# Side-chain preferences of a minibinder against proteasome assembly chaperone 4

The target is a chordate proteasome assembly chaperone 4, represented by this sequence: MEPVSRSITLHNFCERICEQTVHFHVMGMQDGFFLWVGLSSSLSNLAVAMCSRFDSVPLSTLVLGDKSDTTSCSLAQRLAKKTKKQVFASVNIPSNDCHLMLQIEKRIKEEMEAFPDKF

The starting design is a minibinder of 63 residues: SILFTAKEFREKFLNASIEGIKVLKRRLKNDKSLSEKERKWAKRVIKIPKEIVADLKEAIAQQ

Predicted structure:
Amino acid sequence: MEPVSRSITLHNFCERICEQTVHFHVMGMQDGFFLWVGLSSSLSNLAVAMCSRFDSVPLSTLVLGDKSDTTSCSLAQRLAKKTKKQVFASVNIPSNDCHLMLQIEKRIKEEMEAFPDKF
Amino acid sequence: SILFTAKEFREKFLNASIEGIKVLKRRLKNDKSLSEKERKWAKRVIKIPKEIVADLKEAIAQQ
């Protein structure tokens, strides 16, 4: 009998953005993905977002980390709306660097277009 | 360059998910200020990490 489950996939890349090396790690899963983005190897926060059948706006919550930092929740929510998938996100970038975050999100969308199977 | 090995990435996400489930369960039990909508949402969110934990444990065992 044939197995009926999607295996977990891993996809990583990095980019020089605003004179910093930004690392991206993606874990593809059944019906969702986890995106980690950061400058150094820490995982201090984790947000999850998913679309609801009854609400057009994805709901998100911070499952780990400082509630005053809304960056991970906001990214997870926007990506869940775009993909209609369950999205876990962990953003490990200084929260006051809005320009860097805009460039980071643009780069994520480019990668999603180039390698849709990895998200 | 790679910041996490595959094993490190899986393990870090697994540990964060387990801790997140504990935090959400504690909030549901102890936080009297949660609305019914917030409680319903938290109950749904807890299920998502549980499925992820199961999938990750299986993947790690196959490494």
């Amino acid at each position: 009998m044939e197995p009926v489950s999607r295996s977990i996939t891993l996809h990583n890349f990095c980019e020089r953005i605003c004179e910093q090396t930004v690392h991206f790690h993606v874990m593809g899963m059944q019906d969702g993905f986890f995106l980690w983005v950061g400058l150094s190897s820490s995982l201090s926060n984790l947000a999850v977002a998913m679309c609801s059948r009854f609400d057009s706006v994805p709901l998100s919550t911070l499952v780990l980390g400082d509630k005053s930092d809304t960056t991970s929740c906001s990214l997870a929510q926007r990506l869940a709306k775009k993909t209609k998938k369950q999205v876990f996100a962990s953003v490990n970038i200084p929260s006051n660097d809005c320009h860097l975050m805009l460039q980071i999100e643009k780069r994520i969308k480019e990668e999603m277009e180039a390698f849709p199977d990895k998200f | 360059s790679i910041l996490f090995t595959a094993k490190e990435f899986r393990e870090k996400f697994l540990n964060a998910s387990i801790e997140g489930i504990k935090v959400l369960k504690r909030r549901l039990k102890n936080d009297k200020s949660l609305s019914e909508k917030e409680r319903k949402w938290a109950k749904r969110v807890i299920k998502i990490p549980k499925e992820i934990v199961a999938d990750l444990k299986e993947a790690i065992a196959q490494q």

The site lies mostly on the target's β-strands, which the binder covers with an N-terminal loop and two helices. The loop and the start of helix 1 meet the target's H23, H25 and W36. Both helices reach a hydrophobic surface around target M27, M29 and F88, while the end of helix 1 and the start of helix 2 lie along the target strand running from L59 to L64.

The structures and binding effects described here all come from computation, and none is an experimental observation. Each step makes one or more mutations in the best design so far, called the reference, and is compared with it.

## The aromatic contacts and their surroundings

Step 1 makes F9→M in helix 1, where the phenylalanine lies among the target's L10, H25, V26, M27, F34 and W36. Predicted binding is reduced, and the starting design remains the reference. The variant cannot be placed reliably on the target, so its contacts offer no explanation, although a flexible chain may be a poor substitute for a flat ring.

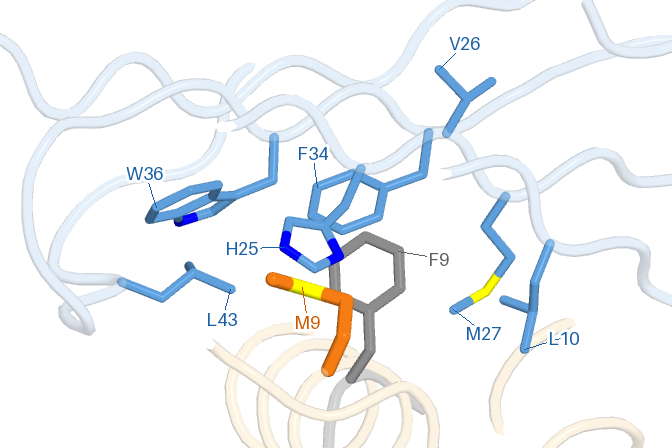
F9→M beside target H25, M27, F34 and W36, with the old side chain in gray, the new one in orange and target residues in blue. Dashes in these pictures mark polar contacts in a single prediction; the text follows the consensus of the predictions, so the two can differ.

Step 2 combines I2→P in the loop with W41→F in helix 2. The isoleucine only grazes target N12 and H25, and the tryptophan rests against target M50 and L59. The variant outperforms the start by a wide margin in silico and becomes the reference.

P2 remains peripheral, whereas F41 keeps the tryptophan's partners and adds target S60 and T61. The binder's L3 and F4 gain backbone hydrogen bonds to target H25, and its A16 meets target L43, although its R10 and V45 lose target M27 and T61, respectively. Proline may steady the loop, and the smaller ring may fit the strand better, but the effects cannot be separated.

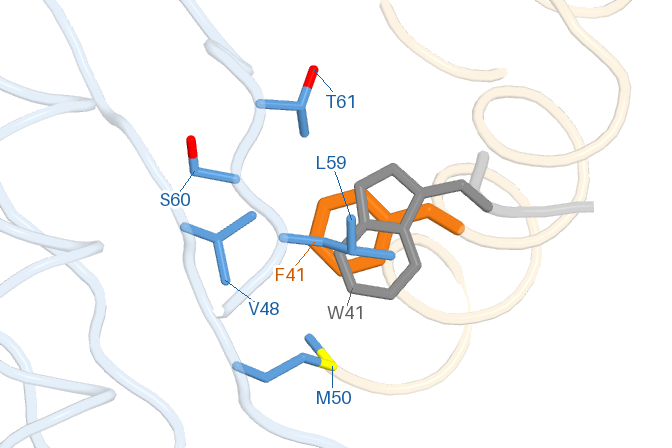
W41→F with target V48, M50, L59, S60 and T61.

Step 3, V23→S, alters a helix 1 residue that brushes target V63. Predicted binding is essentially unchanged, and valine stays. Serine makes the same glancing contact, which suggests that the valine buries little surface here.

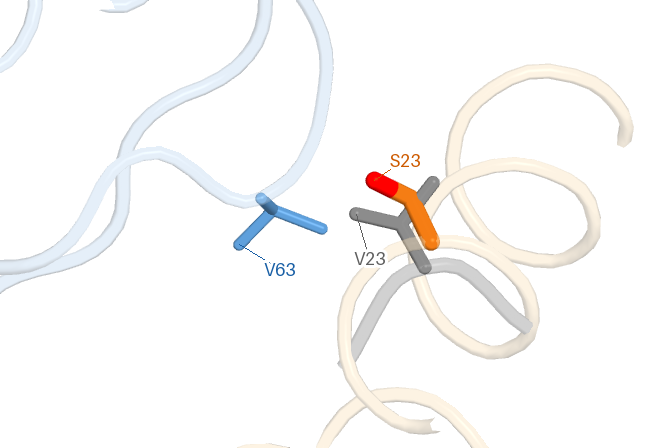
V23→S beside target V63.

Step 4 introduces Q62→E near the end of helix 2, where the glutamine has no lasting contact with the target. The model rates the variant about level with the reference, and it is not kept. Glutamate also finds no partner, so its charge probably faces solvent.

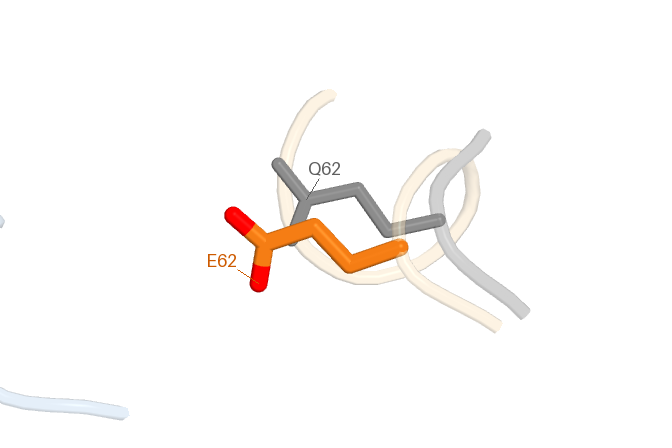
Q62→E, with no target residue near enough to be drawn.

Step 5 makes F9→L, replacing the ring that spans target L10, H25, V26, M27, F34 and W36. The mutation is expected to hurt and is set aside. Leucine retains target H25, M27 and F34 but loses the others. Although hydrophobic, it seems too small to fill the same space.

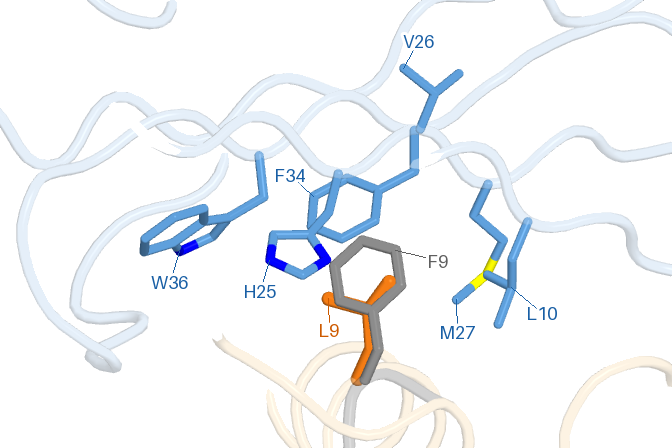
F9→L among target L10, H25, V26, M27, F34 and W36.

## The strand around target T61

In step 6, V45→R replaces a helix 2 valine that sits against target V48. The variant is expected to be a weaker binder, so the reference stands. Arginine contacts target T61 and forms a hydrogen bond with it, but gives up V48, while the binder's R44 and I48 lose target M50 and Q86, respectively. The new bond probably cannot repay the cost of fitting a long, charged chain into a largely nonpolar space.

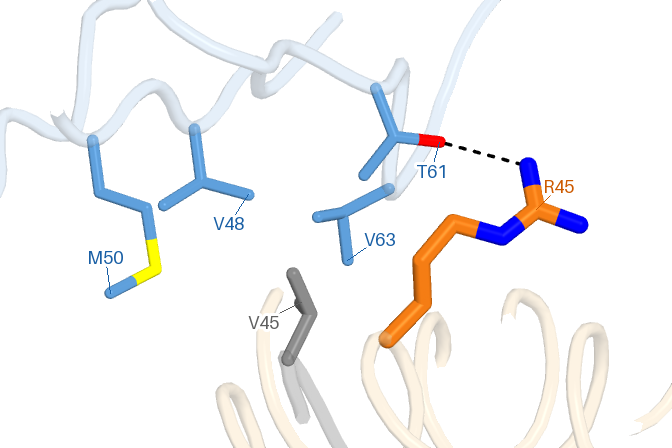
V45→R with target V48, M50, T61 and V63.

Step 7 pairs L24→I with R27→M in helix 1. The leucine touches target V63. The arginine forms hydrogen bonds to target T61 and the backbone of target L62, while lying near the like charge of target K67. Predicted binding is greatly reduced, and neither mutation is kept.

I24 still touches target V63, but M27 of the binder has no stable contact. Losing the hydrogen bonds plausibly outweighs any relief from charge repulsion, though the β-branched isoleucine may also contribute.

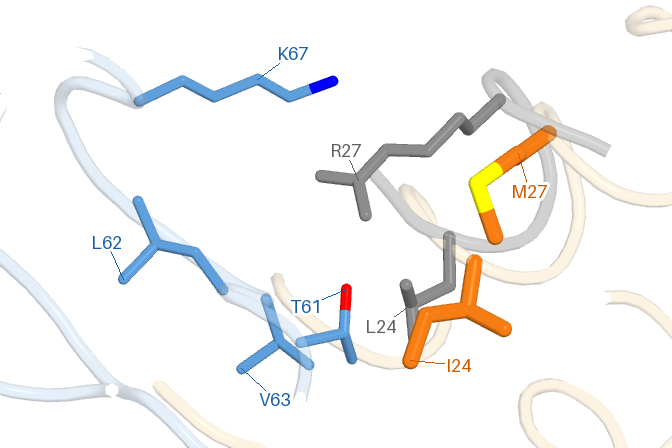
R27→M and L24→I beside target T61, L62, V63 and K67.

## The face around target W36 and the flanks of the site

Step 8 makes K12→L in helix 1, where the lysine only skims target S41 and L43. Predicted binding is improved, and this variant becomes the reference. Leucine settles against target W36 and L43. The likely benefit is that a nonpolar side chain now covers hydrophobic surface that the lysine left largely unused.

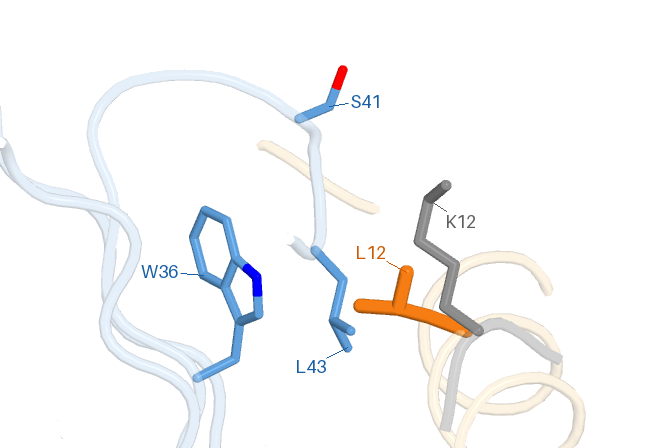
K12→L with target W36, S41 and L43.

Step 9 applies D55→Y to the binder's helix 2, replacing an aspartate that forms a salt bridge with target R6. By the model, the variant is less likely to bind, and it is dropped. Tyrosine forms hydrogen bonds to the backbone of target R6 and Q30 and leans on target I8 and M29, while binder I48 loses target Q86. These additions apparently fail to offset the lost charge pair or the strain of housing a bulky ring.

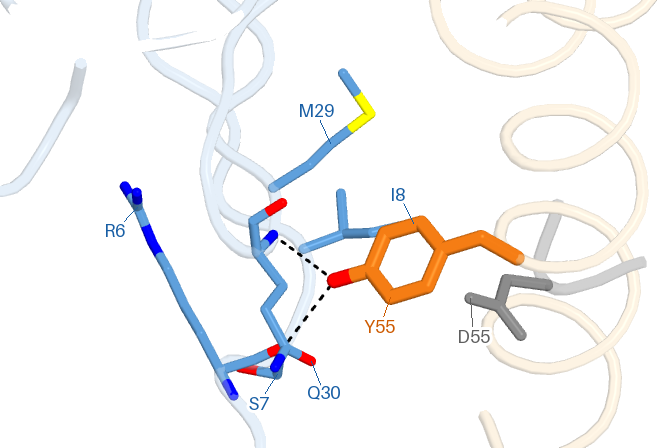
Binder D55→Y beside target R6, I8, M29 and Q30.

Step 10, L3→I, changes a loop residue that contacts target H23, W36, S40 and S41 and bonds through its backbone to target H25. The two designs perform about equally in silico, and leucine stays. Isoleucine lacks that hydrogen bond but has the same packing partners, which may be enough to hold the loop.

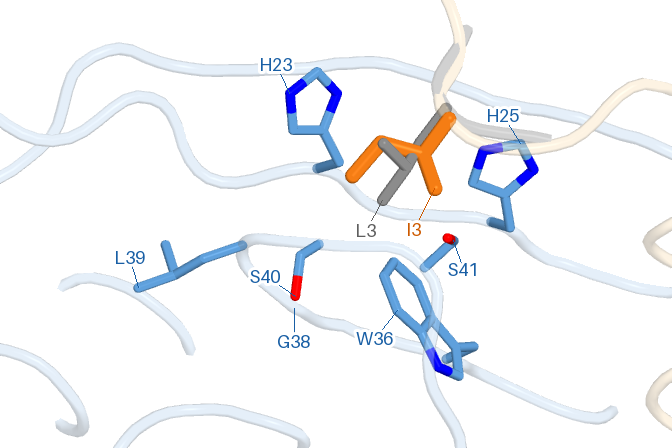
L3→I with target H23, H25, W36, S40 and S41.

Step 11 tests V45→I at the helix 2 contact with target V48. The mutation is expected to make little difference and is not adopted. Isoleucine preserves the contact, consistent with room for a slightly larger nonpolar group. The salt bridge from binder D55 to target R6 disappears without evident cost, so its loss alone may not explain step 9.

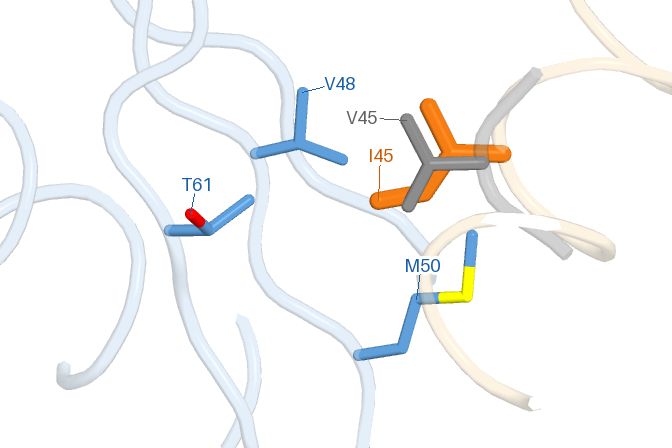
V45→I beside target V48, M50 and T61.

Step 12 makes F9→L again, now with L12 in the binder. The ring still contacts target L10, H25, V26, M27, F34 and W36. The variant underperforms in silico, and phenylalanine is retained. Leucine holds only target H25 and M27, and binder L12 loses target W36. Together with the methionine result, this suggests that the position depends on the size and shape of the ring.

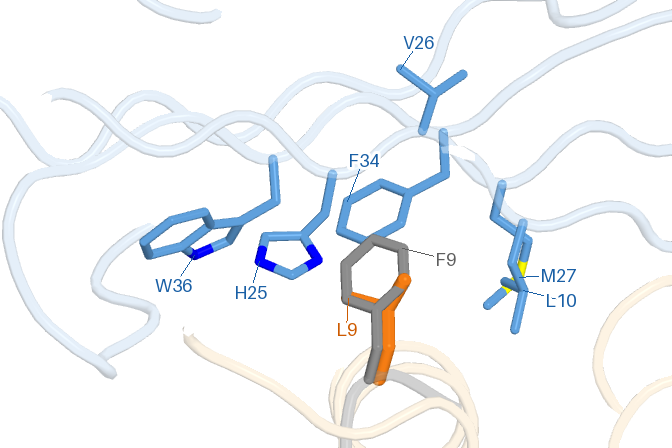
F9→L with target L10, H25, V26, M27, F34 and W36.

Step 13 reverses a charge in helix 1 with R10→E, at a residue that touches target L10. Predicted binding is about the same, and arginine remains. Glutamate keeps the contact, which probably relies on the aliphatic stem of the side chain more than on its charged tip.

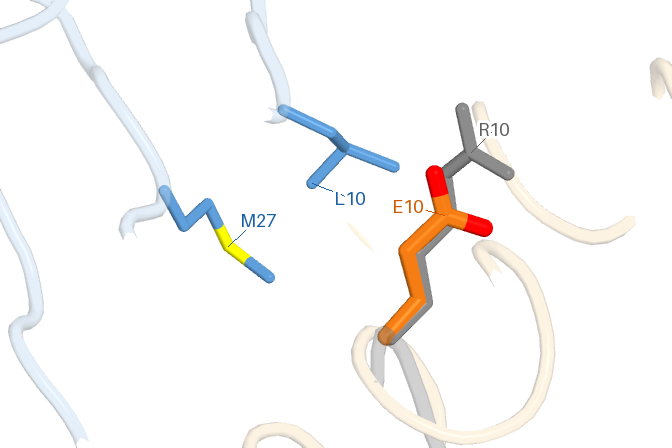
R10→E beside target L10 and M27.

## Helix 2 and the N-terminal loop

Step 14 makes P49→F within helix 2, where the proline has no persistent target contact. The variant is expected to be a much stronger binder and becomes the reference. Phenylalanine reaches target L46, V63 and F88, and binder V23 now meets target L64. The ring probably fills a vacant hydrophobic space. Removing proline also restores a backbone NH group, which may make the helix more regular.

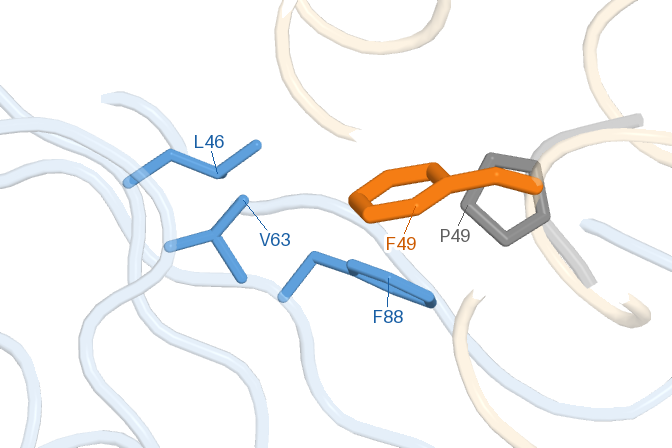
P49→F among target L46, V63 and F88.

Step 15 joins F4→L in the loop to R10→K in helix 1. The phenylalanine contacts target H25, W36 and S41, and the arginine touches target L10. Predicted binding hardly moves, and the pair is not carried forward. L4 loses target W36 but keeps the rest, including its backbone hydrogen bond to target H25, while K10 retains target L10. The loop may depend more on that backbone pairing than on this ring.

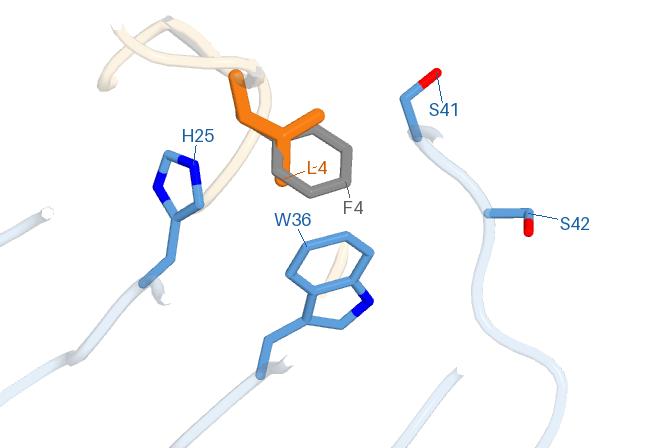
F4→L with target H25, W36, S41 and S42.

Step 16, I48→A, shortens a helix 2 side chain that lies against target M50, Q86 and F88. By the model, the variant is about as likely to bind as the reference, which is retained. Alanine makes only faint contact with those residues. Among other shifts, binder R44 gains a hydrogen bond to the backbone of target C51 and binder V45 reaches target M50, which may compensate.

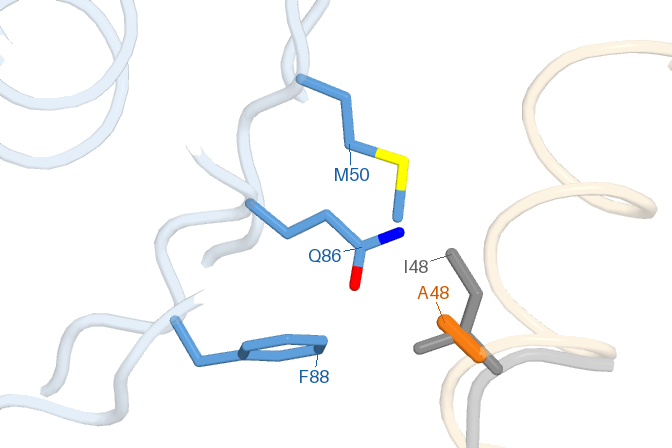
I48→A beside target M50, Q86 and F88.

In step 17, K37→L replaces a helix 2 lysine that forms a salt bridge with the target's D55 and rests on its L59. The mutation is expected neither to help nor to hurt appreciably, and lysine stays. Leucine keeps only the nonpolar contact. The salt bridge may contribute little, as is common for charge pairs exposed to water.

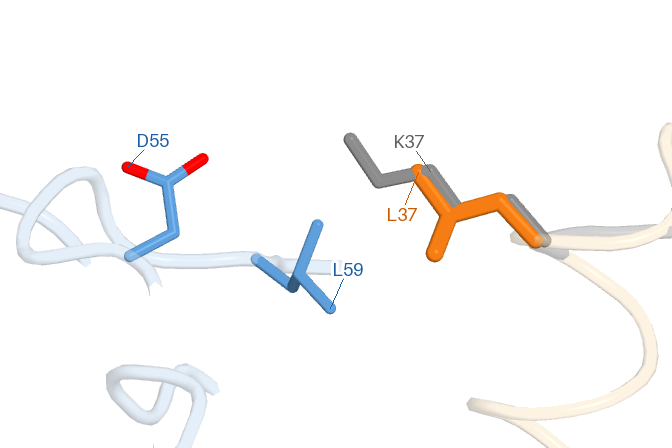
K37→L with target D55 and L59.

Step 18 combines F41→T and F49→I in helix 2. The first ring contacts target V48, M50, L59, S60 and T61, and the second contacts target L46, V63 and F88. Predicted binding is roughly unchanged, so the reference stands.

T41 touches only target T61, which binder V45 now also meets, and I49 retains target V63 and F88. The contacts do not readily explain why so much packing can be lost, but the result suggests that neither position strictly requires an aromatic ring.

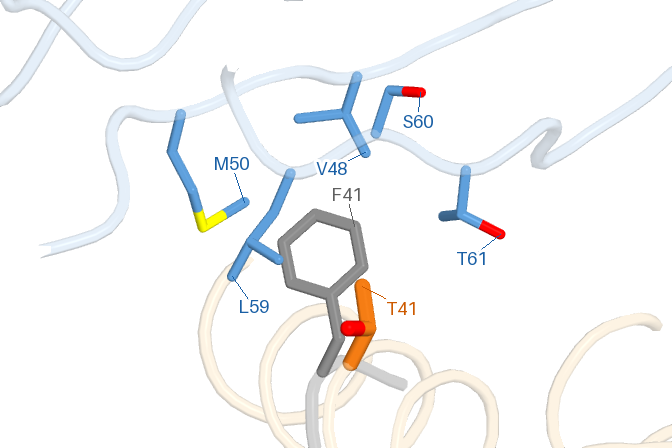
F41→T beside target V48, M50, L59, S60 and T61.

## The interface as a whole

The best design is the variant from step 14, which carries I2→P, K12→L, W41→F and P49→F. It far outperforms the start in silico, and its interface is predicted with confidence.

Its sequence is: SPLFTAKEFRELFLNASIEGIKVLKRRLKNDKSLSEKERKFAKRVIKIFKEIVADLKEAIAQQ

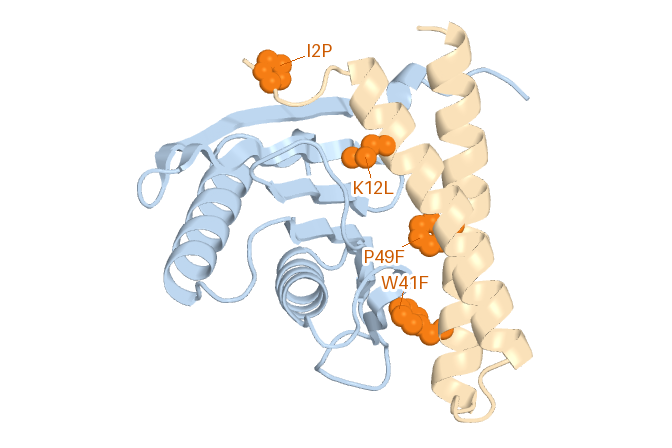
The whole final complex, with the target in pale blue, the binder in pale orange and the side chains that differ from the start as orange spheres.

The predictions favor a continuous hydrophobic face laid across the target's strands. In helix 1, they favor phenylalanine at position 9, beside target F34 and W36, and a nonpolar residue such as leucine at position 12, over target L43. In helix 2, they favor valine or isoleucine at position 45 and a sizeable hydrophobic residue at position 49, reaching target V63 and F88. The binder's F13, I52 and L56 complete this face in the model, although they are not varied.

The favored designs also have hydrogen bonds at both ends of the site, from the binder's loop backbone to target H25 and from its R27 to target T61 and L62. Binder P2 and F41 are favored as a pair, as is keeping L24 together with R27. Binder positions 3, 4, 10, 23, 37, 48 and 62 tolerate the substitutions tried, without predicted gain.

The predictions argue against replacing the binder's ring at position 9 with leucine or methionine, placing arginine at 45 or tyrosine at 55, and leaving proline at 49. They favor new contacts where a nonpolar side chain covers unused hydrophobic surface while the neighboring interactions stay intact.